The target is glutathione peroxidase from an Actinomycetota bacterium.

Target sequence: MTLKSIELKMIDGAKKTFADFSNGPVLVVNVASRCGLTPQYEALEELQKKYASKGFTVLGVPSGQFFQELADEQAISEYCSTTWGVTFPMTEKSKVNGRSRHALYKELVKAKDSSGKAGPVMWNFEKFLVLPTGEIKRFRPTTKPDDAAIIEAIEGAL

Starting binder sequence: DELIRALLSDDPYVASEAIQALLRNGSIAELEEALREFEKHARKGGADIRMLLFRFRDALRYKRRKNQ

Predicted structure:
């Protein structure tokens, strides 16, 4: 409910709400262009290609808070598309931790991962699968996008 | 002392918060010292702690380049 009304400004300047993506499951992932975890972009795009026709969306959220992102949204967009072939939607560069974090992340970080732990975003490429029911499943940066747990959660919500 | 104790936590969320605070507020020299301590800690750590080690190194490299 509250998540769906959250406003998002997309990297291309478009204004949307979370509801625009959340008819099906949404995998929200904070990202950065200079992170050693950037090979995960490939697997994220493969998830998007495989499941998008069934309502699934990968939503990328660039953030500079881990000191590994480019300063310019055009540079971020160009890097992701030219290096990794990314076609999934991305927001403008946003804060994911701290007092001024984006309203979406204020809600997301309340979710516990499978070990029962919650807290601020750990690093780049933390994953939050928001189900149509409003349930949020949380996966640490080290969990690859094609992990069986992520795939099963997506497929169970299609 | 509290920040270093948090940095050396076995809970990766706690360690990560400490790394983020250090990156926000620390001088390069302070970050280099903290990284040395974290490297010792991370040798015995699990996958998440070792991931944080690589990310801390990368973030510090970026900050050094930005200061040049």
């Amino acid at each position: 409910m509250t998540l769906k009304s959250i406003e998002l400004k997309m990297i291309d300047g478009a204004k949307k709400t979370f509801a625009d993506f959340s008819n099906g499951p949404v995998l929200v992932v904070n990202v950065a262009s200079r992170c050693g975890l950037t090979p995960q972009y490939e697997a994220l795009e493969e998830l998007q290609k495989k499941y998008a026709s069934k309502g699934f969306t990968v939503l990328g959220v660039p953030s500079g808070q881990f000191f590994q992102e480019l300063a310019d949204e055009q540079a971020i967009s160009e890097y992701c598309s030219t290096t990794w072939g990314v076609t999934f939607p991305m927001t403008e560069k946003s804060k994911v931790n701290g007092r001024s974090r984006h309203a979406l992340y204020k809600e997301l970080v309340k979710a516990k991962d499978s070990s029962g732990k919650a807290g601020p975003v750990m690093w780049n490429f933390e994953k939050f699968l928001v189900l149509p029911t409003g349930e949020i499943k949380r996966f640490r940066p080290t969990t690859k996008p094609d992990d069986a747990a992520i795939i099963e959660a997506i497929e169970g919500a299609l | 002392d509290e920040l270093i104790r948090a940095l050396l936590s076995d809970d990766p969320y706690v360690a990560s918060e400490a790394i983020q605070a250090l990156l926000r507020n620390g001088s390069i020299a302070e970050l280099e010292e903290a990284l040395r301590e974290f490297e010792k800690h991370a040798r015995k750590g699990g996958a998440d702690i070792r991931m944080l080690l690589f990310r801390f190194r990368d973030a510090l490299r970026y900050k050094r380049r930005k200061n040049q």

Nothing here has been measured: all structures and effects on binding are a model's predictions.

The binder's Ala59, in helix 4, only grazes the target's Phe66, Phe67 and Gln68. In what direction, if any, would leucine in place of Ala59 move binding?

Prediction: Sharply downward. The model finds no reliable way to dock this variant, perhaps because leucine needs more room than the site offers. The starting binder remains the parent sequence, the best design so far and the basis for the next variant.

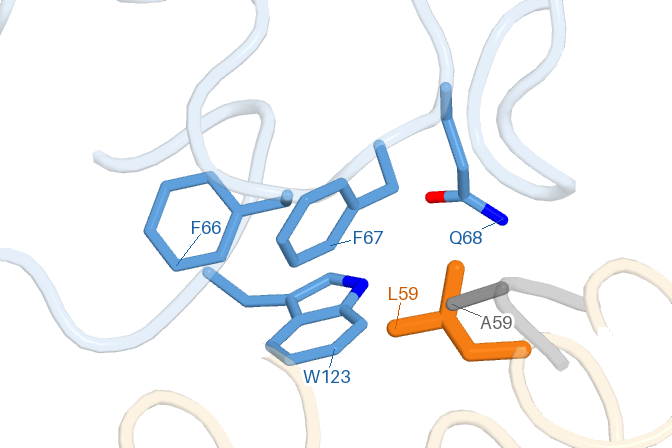
Leucine (orange) in place of Ala59 (gray), with target residues Phe66, Phe67, Gln68 and Trp123 (blue). Only one of the repeated predictions is pictured each time, with dashes for its possible hydrogen bonds; some don't hold up in repeat predictions, and the text doesn't count them.

The binder's Arg55, in helix 4, rests against the target's Gly36 and Trp123. What does glutamate in place of Arg55 do to complex formation?

Prediction: Complex formation is favoured. Glu55 keeps the Trp123 contact and hydrogen-bonds to the target's Gly36 backbone and Gln68, suggesting that this site suits a hydrogen-bond acceptor. The binder's Phe54 and Asp58 also engage Gly36 and Gln68 respectively, while its Tyr13 and Glu17 let go of the target's Arg138 and Pro120. Glu55 is carried forward.

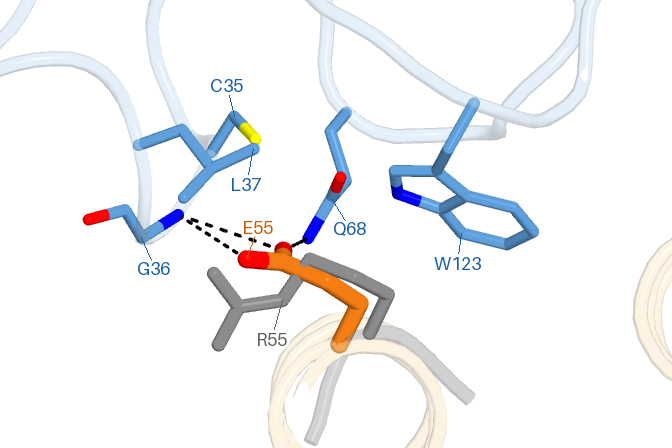
Glutamate in place of Arg55, with the target's Gly36, Gln68 and Trp123.

Farther along helix 4, the binder's Tyr62 lies against the target's Arg34. Does isoleucine in place of Tyr62 push affinity up or down?

Prediction: Up. Ile62 touches both Arg34 and the target's Gln68, so a compact, branched side chain may fit here better than a ring. Ile62 joins the parent sequence.

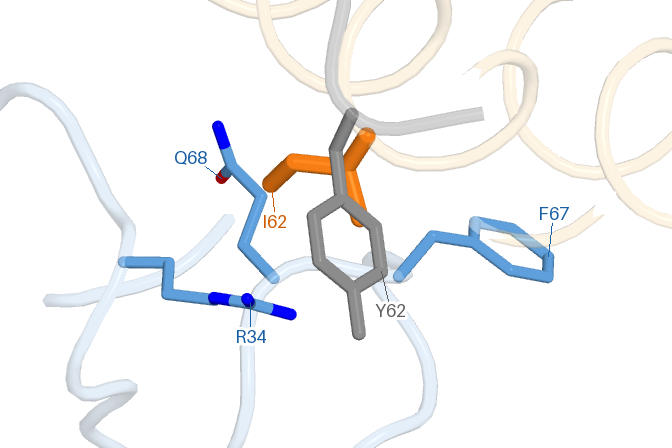
Isoleucine in place of Tyr62, with the target's Arg34, Phe67 and Gln68.

The binder's loop residue Asp11 forms a salt bridge with the target's Lys117. Its Ser16, in helix 2, touches the target's Met122 and hydrogen-bonds to that residue's backbone. Is a variant with leucine in place of Asp11 and glycine in place of Ser16 at least as good as the parent sequence?

Prediction: No, it falls far short, and no credible complex emerges. Leucine cannot form the salt bridge, while glycine lacks the hydroxyl and can loosen a helix. Either substitution could be responsible, and neither is kept.

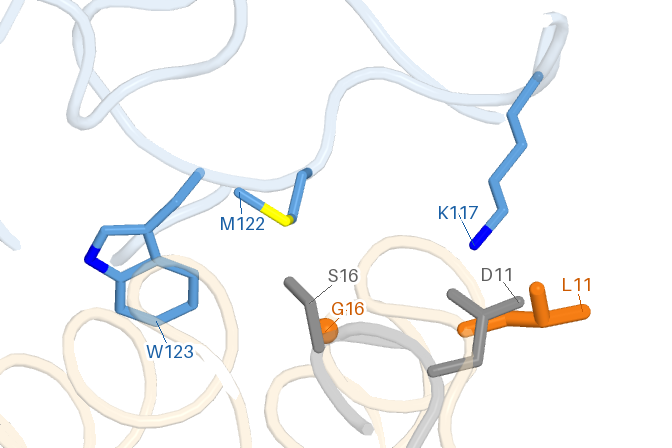
Leucine in place of Asp11 and glycine in place of Ser16, with the target's Lys117, Met122 and Trp123.

The binder's Pro12, in helix 2, touches the target's Met122, and its Glu55 engages the target's Gly36, Gln68 and Trp123. How does binding move with alanine in place of Pro12 and aspartate in place of Glu55?

Prediction: Steeply downward. Ala12 still touches Met122, and Asp55 keeps the same partners with added hydrogen bonds, although the binder's Tyr13 leaves the target's Lys117. These contacts do not explain so large a drop. The pair is discarded.

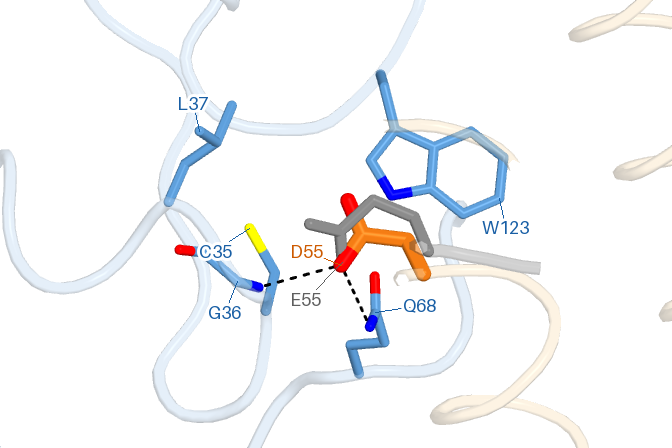
Aspartate in place of Glu55, with the target's Gly36, Gln68 and Trp123.

In helix 4, the binder's Ala47 brushes the target's Thr142, and its Asp58 hydrogen-bonds to the target's Gln68. How do glutamate in place of Ala47 and asparagine in place of Asp58 affect complex formation?

Prediction: It is strongly favoured. Glu47 settles against Thr142, Asn58 hydrogen-bonds to the target's Arg34 backbone, and the binder's Tyr13 gains a hydrogen bond to the target's Asp113. Glutamate's reach or asparagine's ability to donate a hydrogen bond may help, but their effects cannot be separated. Both enter the parent sequence.

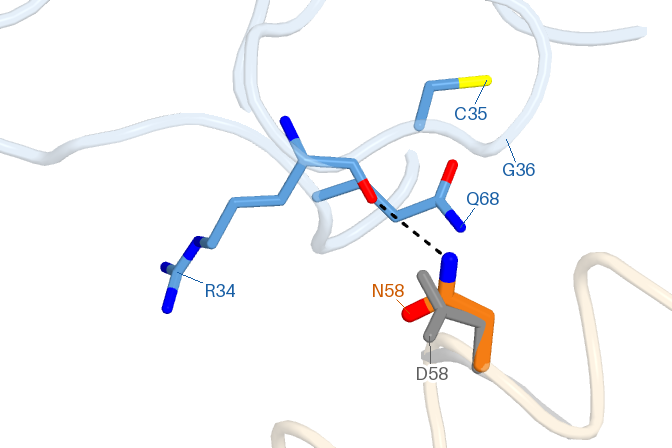
Asparagine in place of Asp58, with the target's Arg34, Gly36 and Gln68.

The binder's Gln20, in helix 2, leans on the target's Phe66. Would you expect aspartate in place of Gln20 to raise or lower affinity?

Prediction: Lower it greatly. The binder has no dependable placement, possibly because a short, charged side chain is a poor partner for an aromatic ring. Gln20 stays.

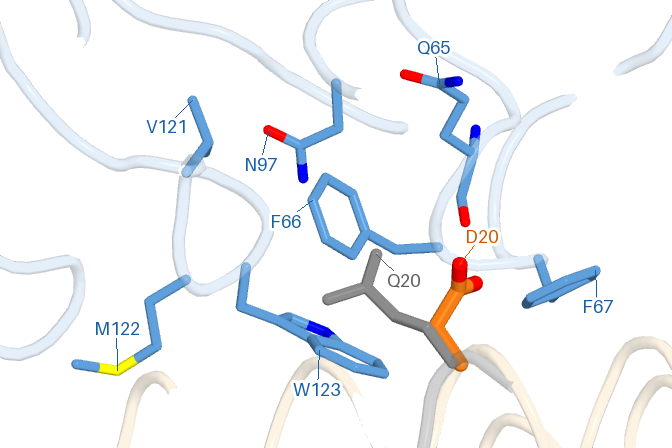
Aspartate in place of Gln20, laid onto the parent's pose, with the target's Phe66, Phe67 and Asn97.

The binder's Glu55 touches the target's Trp123 and hydrogen-bonds to its Gln68 and Gly36 backbone. Does glutamine in place of Glu55 clear the bar set by the parent sequence?

Prediction: No, it misses by a wide margin. Gln55 keeps Gln68 and Trp123 but loses the Gly36 bond. The binder's Asn58 switches from the target's Arg34 backbone to Gln68, and its Met51 leaves Trp123. A carboxylate of glutamate's length seems to suit this site, so Glu55 remains.

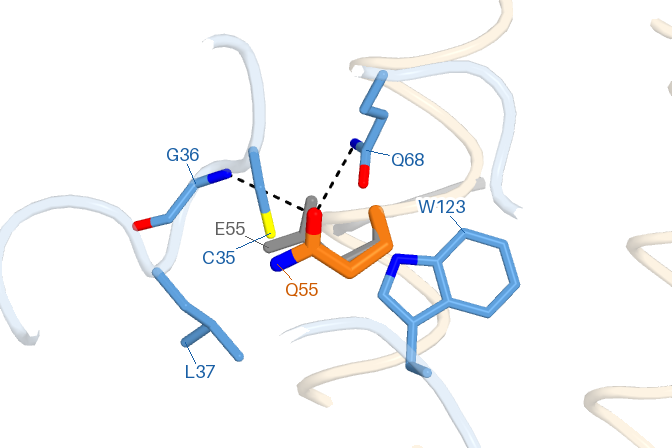
Glutamine in place of Glu55, with the target's Gly36, Gln68 and Trp123.

The binder's Arg64, in helix 4, makes no lasting contact with the target. Which way, if any, does lysine in place of Arg64 move binding?

Prediction: It stays about where it is. Lys64 also lacks a steady partner and preserves the charge, which probably explains the indifference. The parent sequence is unchanged.

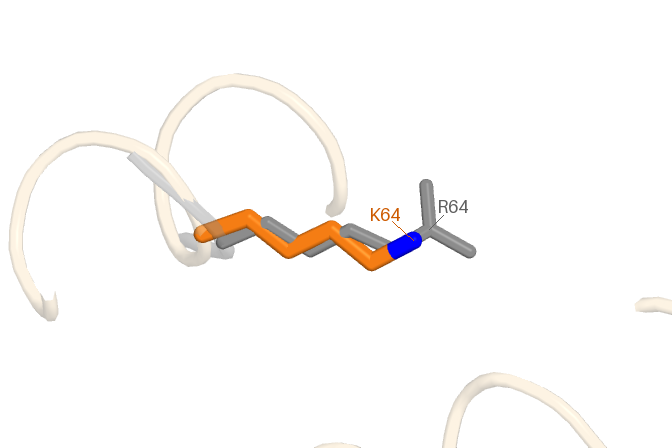
Lysine in place of Arg64, with no target residue near enough to draw.

The binder's Asp48, in helix 4, touches the target's Met122, forms a salt bridge with its Arg140 and hydrogen-bonds to its Thr142. The binder's Ala59 skims the target's Phe66, Phe67 and Gln68. What happens to complex formation with glutamine in place of Asp48 and lysine in place of Ala59?

Prediction: It is strongly disfavoured, with no convincing bound arrangement. The lost charge at position 48 could be the cause, as could bulk at 59, which would agree with the leucine result. Neither substitution is retained.

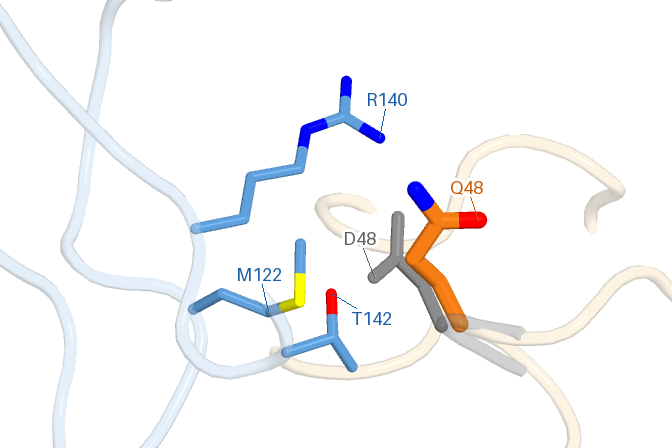
Glutamine in place of Asp48, laid onto the parent's pose, with the target's Met122, Arg140 and Thr142.

The binder's Pro12 sits against the target's Met122. In your view, does tryptophan in place of Pro12 push affinity up or down?

Prediction: Far down. The model cannot place the binder with confidence, and the large indole ring probably crowds the surface around Met122. Pro12 is kept.

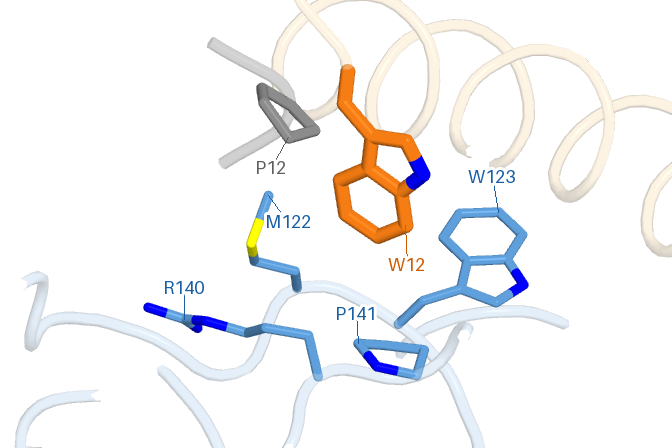
Tryptophan in place of Pro12, with the target's Met122, Trp123 and Arg140.

The binder's Asp48 engages the target's Met122, Arg140 and Thr142. Does a variant with histidine in place of Asp48 at least equal the parent sequence?

Prediction: No, it falls far below, yielding no well-defined complex. A bulkier, mostly neutral ring is probably a poor substitute for a small carboxylate beside Arg140 and Thr142. Asp48 stays.

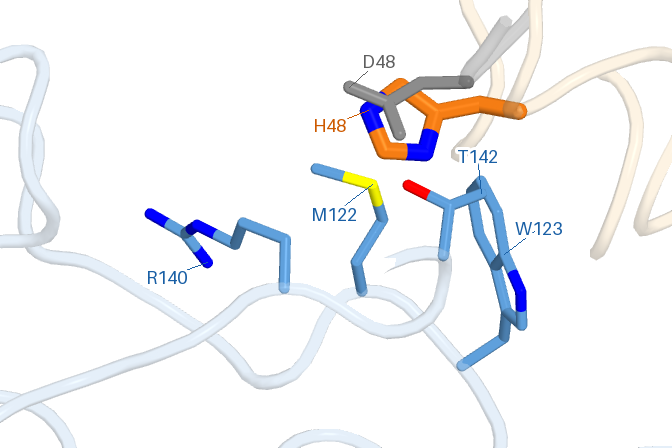
Histidine in place of Asp48, with the target's Met122, Arg140 and Thr142.

Consider again the binder's Pro12 and its contact with the target's Met122. In what direction, if any, does alanine in place of Pro12 move binding on its own?

Prediction: No appreciable direction. Ala12 keeps the contact, though the binder's Tyr13 loses its bond to the target's Asp113. A small side chain seems sufficient, which points to Asp55 as the problem in the earlier pair, although the parent sequence has since changed. Ala12 is not adopted.

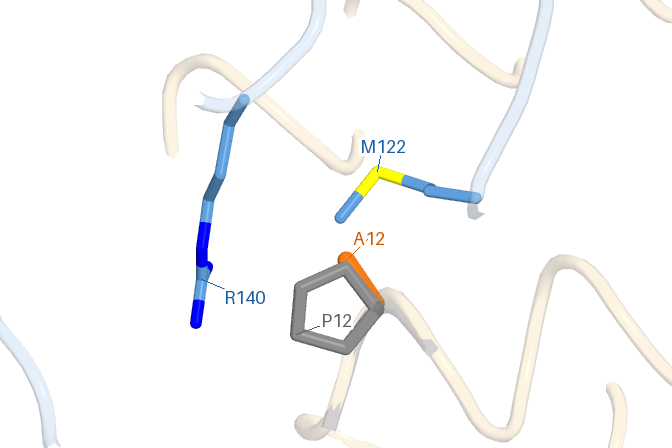
Alanine in place of Pro12, with the target's Met122 and Arg140.

In helix 4, the binder's Glu47 and Leu52 rest on the target's Thr142 and Trp123 respectively. What do leucine in place of Glu47 and isoleucine in place of Leu52 mean for complex formation?

Prediction: It is heavily disfavoured, and the docking becomes uncertain. Isoleucine branches near the backbone and may fit Trp123 poorly, or leucine may be ill suited beside polar Thr142. The cause is unresolved, and both are dropped.

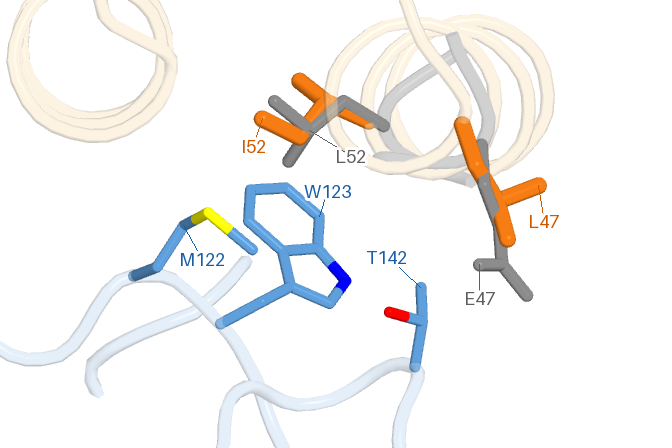
Leucine in place of Glu47 and isoleucine in place of Leu52, with the target's Met122, Trp123 and Thr142.

The binder's Lys66, in helix 4, lies near another positive residue, the target's Arg34. Does glutamate in place of Lys66 send affinity up or down?

Prediction: Neither, it seems. The like-charge pairing disappears, but Glu66 forms no persistent contact, so charge here probably matters little. The parent sequence keeps Lys66.

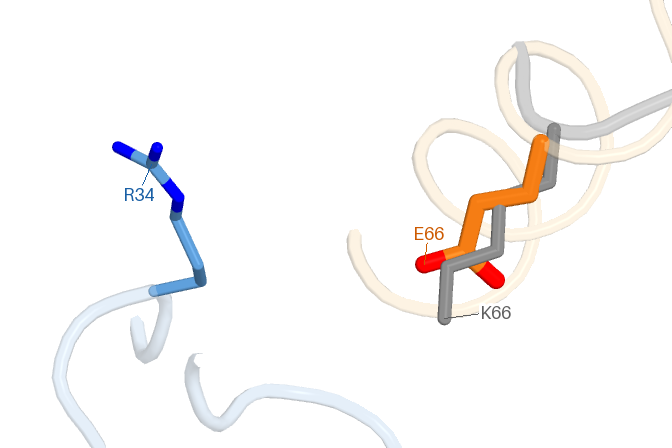
Glutamate in place of Lys66, with the target's Arg34.

The binder's Asp11 pairs its charge with the target's Lys117. Does glutamate in place of Asp11 meet the standard of the parent sequence?

Prediction: Yes, it roughly matches it. Glu11 preserves the salt bridge, with the loop presumably absorbing the extra length, while the binder's Tyr13 loses its bond to the target's Asp113. Asp11 is retained.

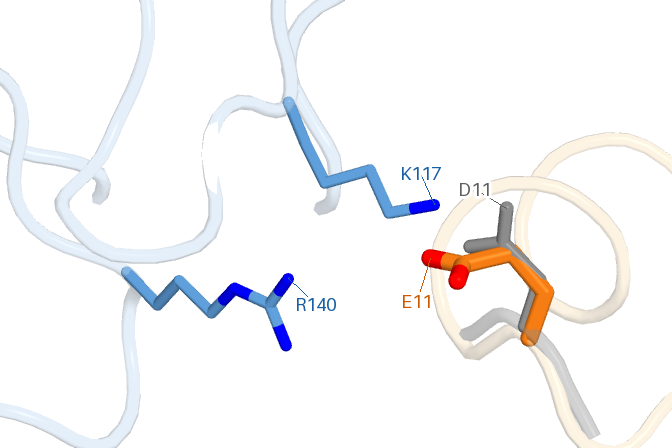
Glutamate in place of Asp11, with the target's Lys117 and Arg140.

The binder's Glu47 lies against the target's Thr142. Where does asparagine in place of Glu47 take binding?

Prediction: It essentially stays put. Asn47 scarcely reaches Thr142, so that contact appears dispensable. This hints, without proving it, that Asn58 contributes more to the earlier joint gain. Glu47 remains.

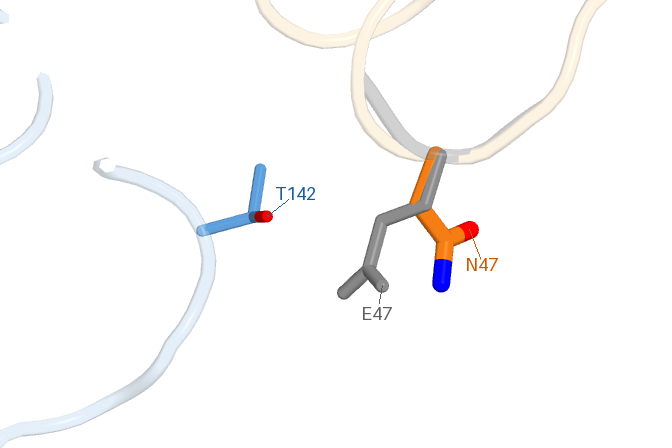
Asparagine in place of Glu47, with the target's Thr142.

The binder's Tyr13, in helix 2, hydrogen-bonds to the target's Asp113 and Glu126 and touches its Lys117, Met122 and Glu126. How does valine in place of Tyr13 affect complex formation?

Prediction: It is largely unaffected. Val13 nestles against the target's Pro120 and Met122, and the binder's Arg24 meets the target's Phe67. This packing may offset the missing hydrogen bonds and the loss of the salt bridge from the binder's Asp48 to the target's Arg140. Tyr13 is kept.

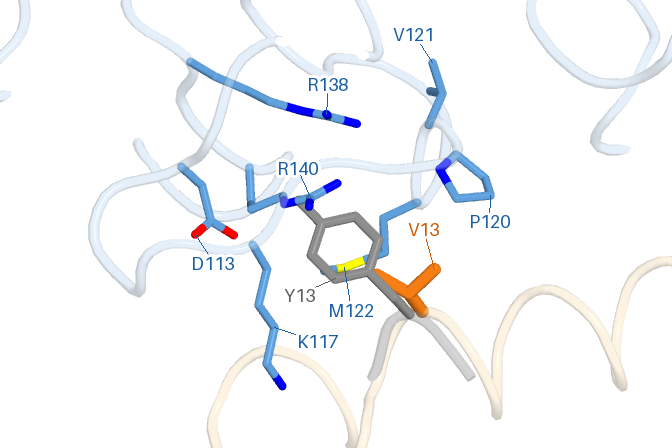
Valine in place of Tyr13, with the target's Asp113, Lys117, Pro120 and Met122.

The binder's Ser16 touches the target's Met122 and hydrogen-bonds to its backbone. Would tyrosine in place of Ser16 raise or lower affinity?

Prediction: Lower it sharply. No trustworthy complex is found, probably because a large ring cannot fit where serine approaches the target's backbone. Ser16 stays.

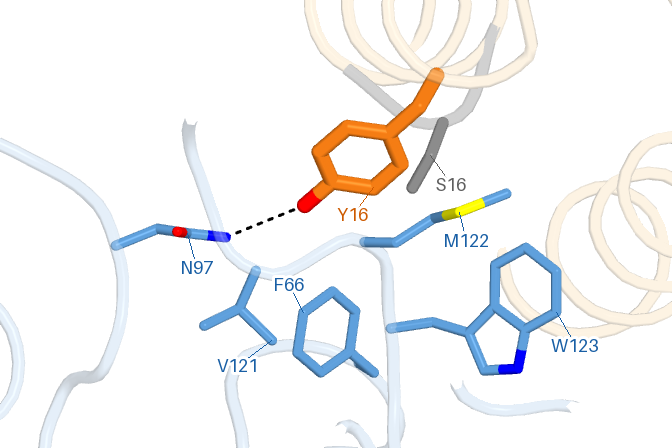
Tyrosine in place of Ser16, with the target's Phe66, Met122 and Trp123.

The best design overall has glutamate in place of Ala47, glutamate in place of Arg55, asparagine in place of Asp58 and isoleucine in place of Tyr62. It is predicted to bind far better than the starting binder, with a confidently modelled interface.

Final binder sequence: DELIRALLSDDPYVASEAIQALLRNGSIAELEEALREFEKHARKGGEDIRMLLFEFRNALRIKRRKNQ

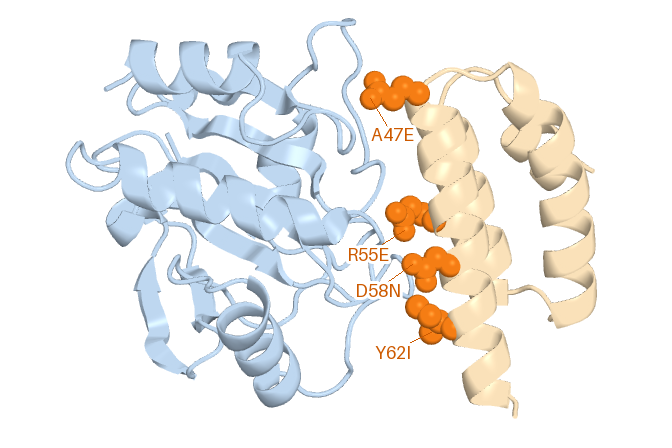
The final complex, with the target pale blue, the binder pale orange and the substituted side chains as orange spheres.

The predictions favour a binder whose helices 2 and 4 cover the target's Met122 and Trp123, with the binder's hydrophobic Ile19, Met51 and Leu52 against the tryptophan. On binder helix 4, they favour aspartate at 48 beside the target's Arg140 and Thr142, glutamate at 55 for the target's Gly36 backbone and Gln68, and isoleucine at 62. Asparagine at 58, which reaches the target's Arg34 backbone, is favoured in combination with glutamate at 47. On binder helix 2, they favour a small residue at 12, serine at 16 and glutamine at 20.

The predictions argue against bulk at binder positions 12, 16 and 59, aspartate at 20, histidine at 48, and glutamine or probably aspartate at 55. They tolerate Glu11, Ala12, Val13, Asn47, Lys64 and Glu66 individually in the binder, though none brings an expected gain.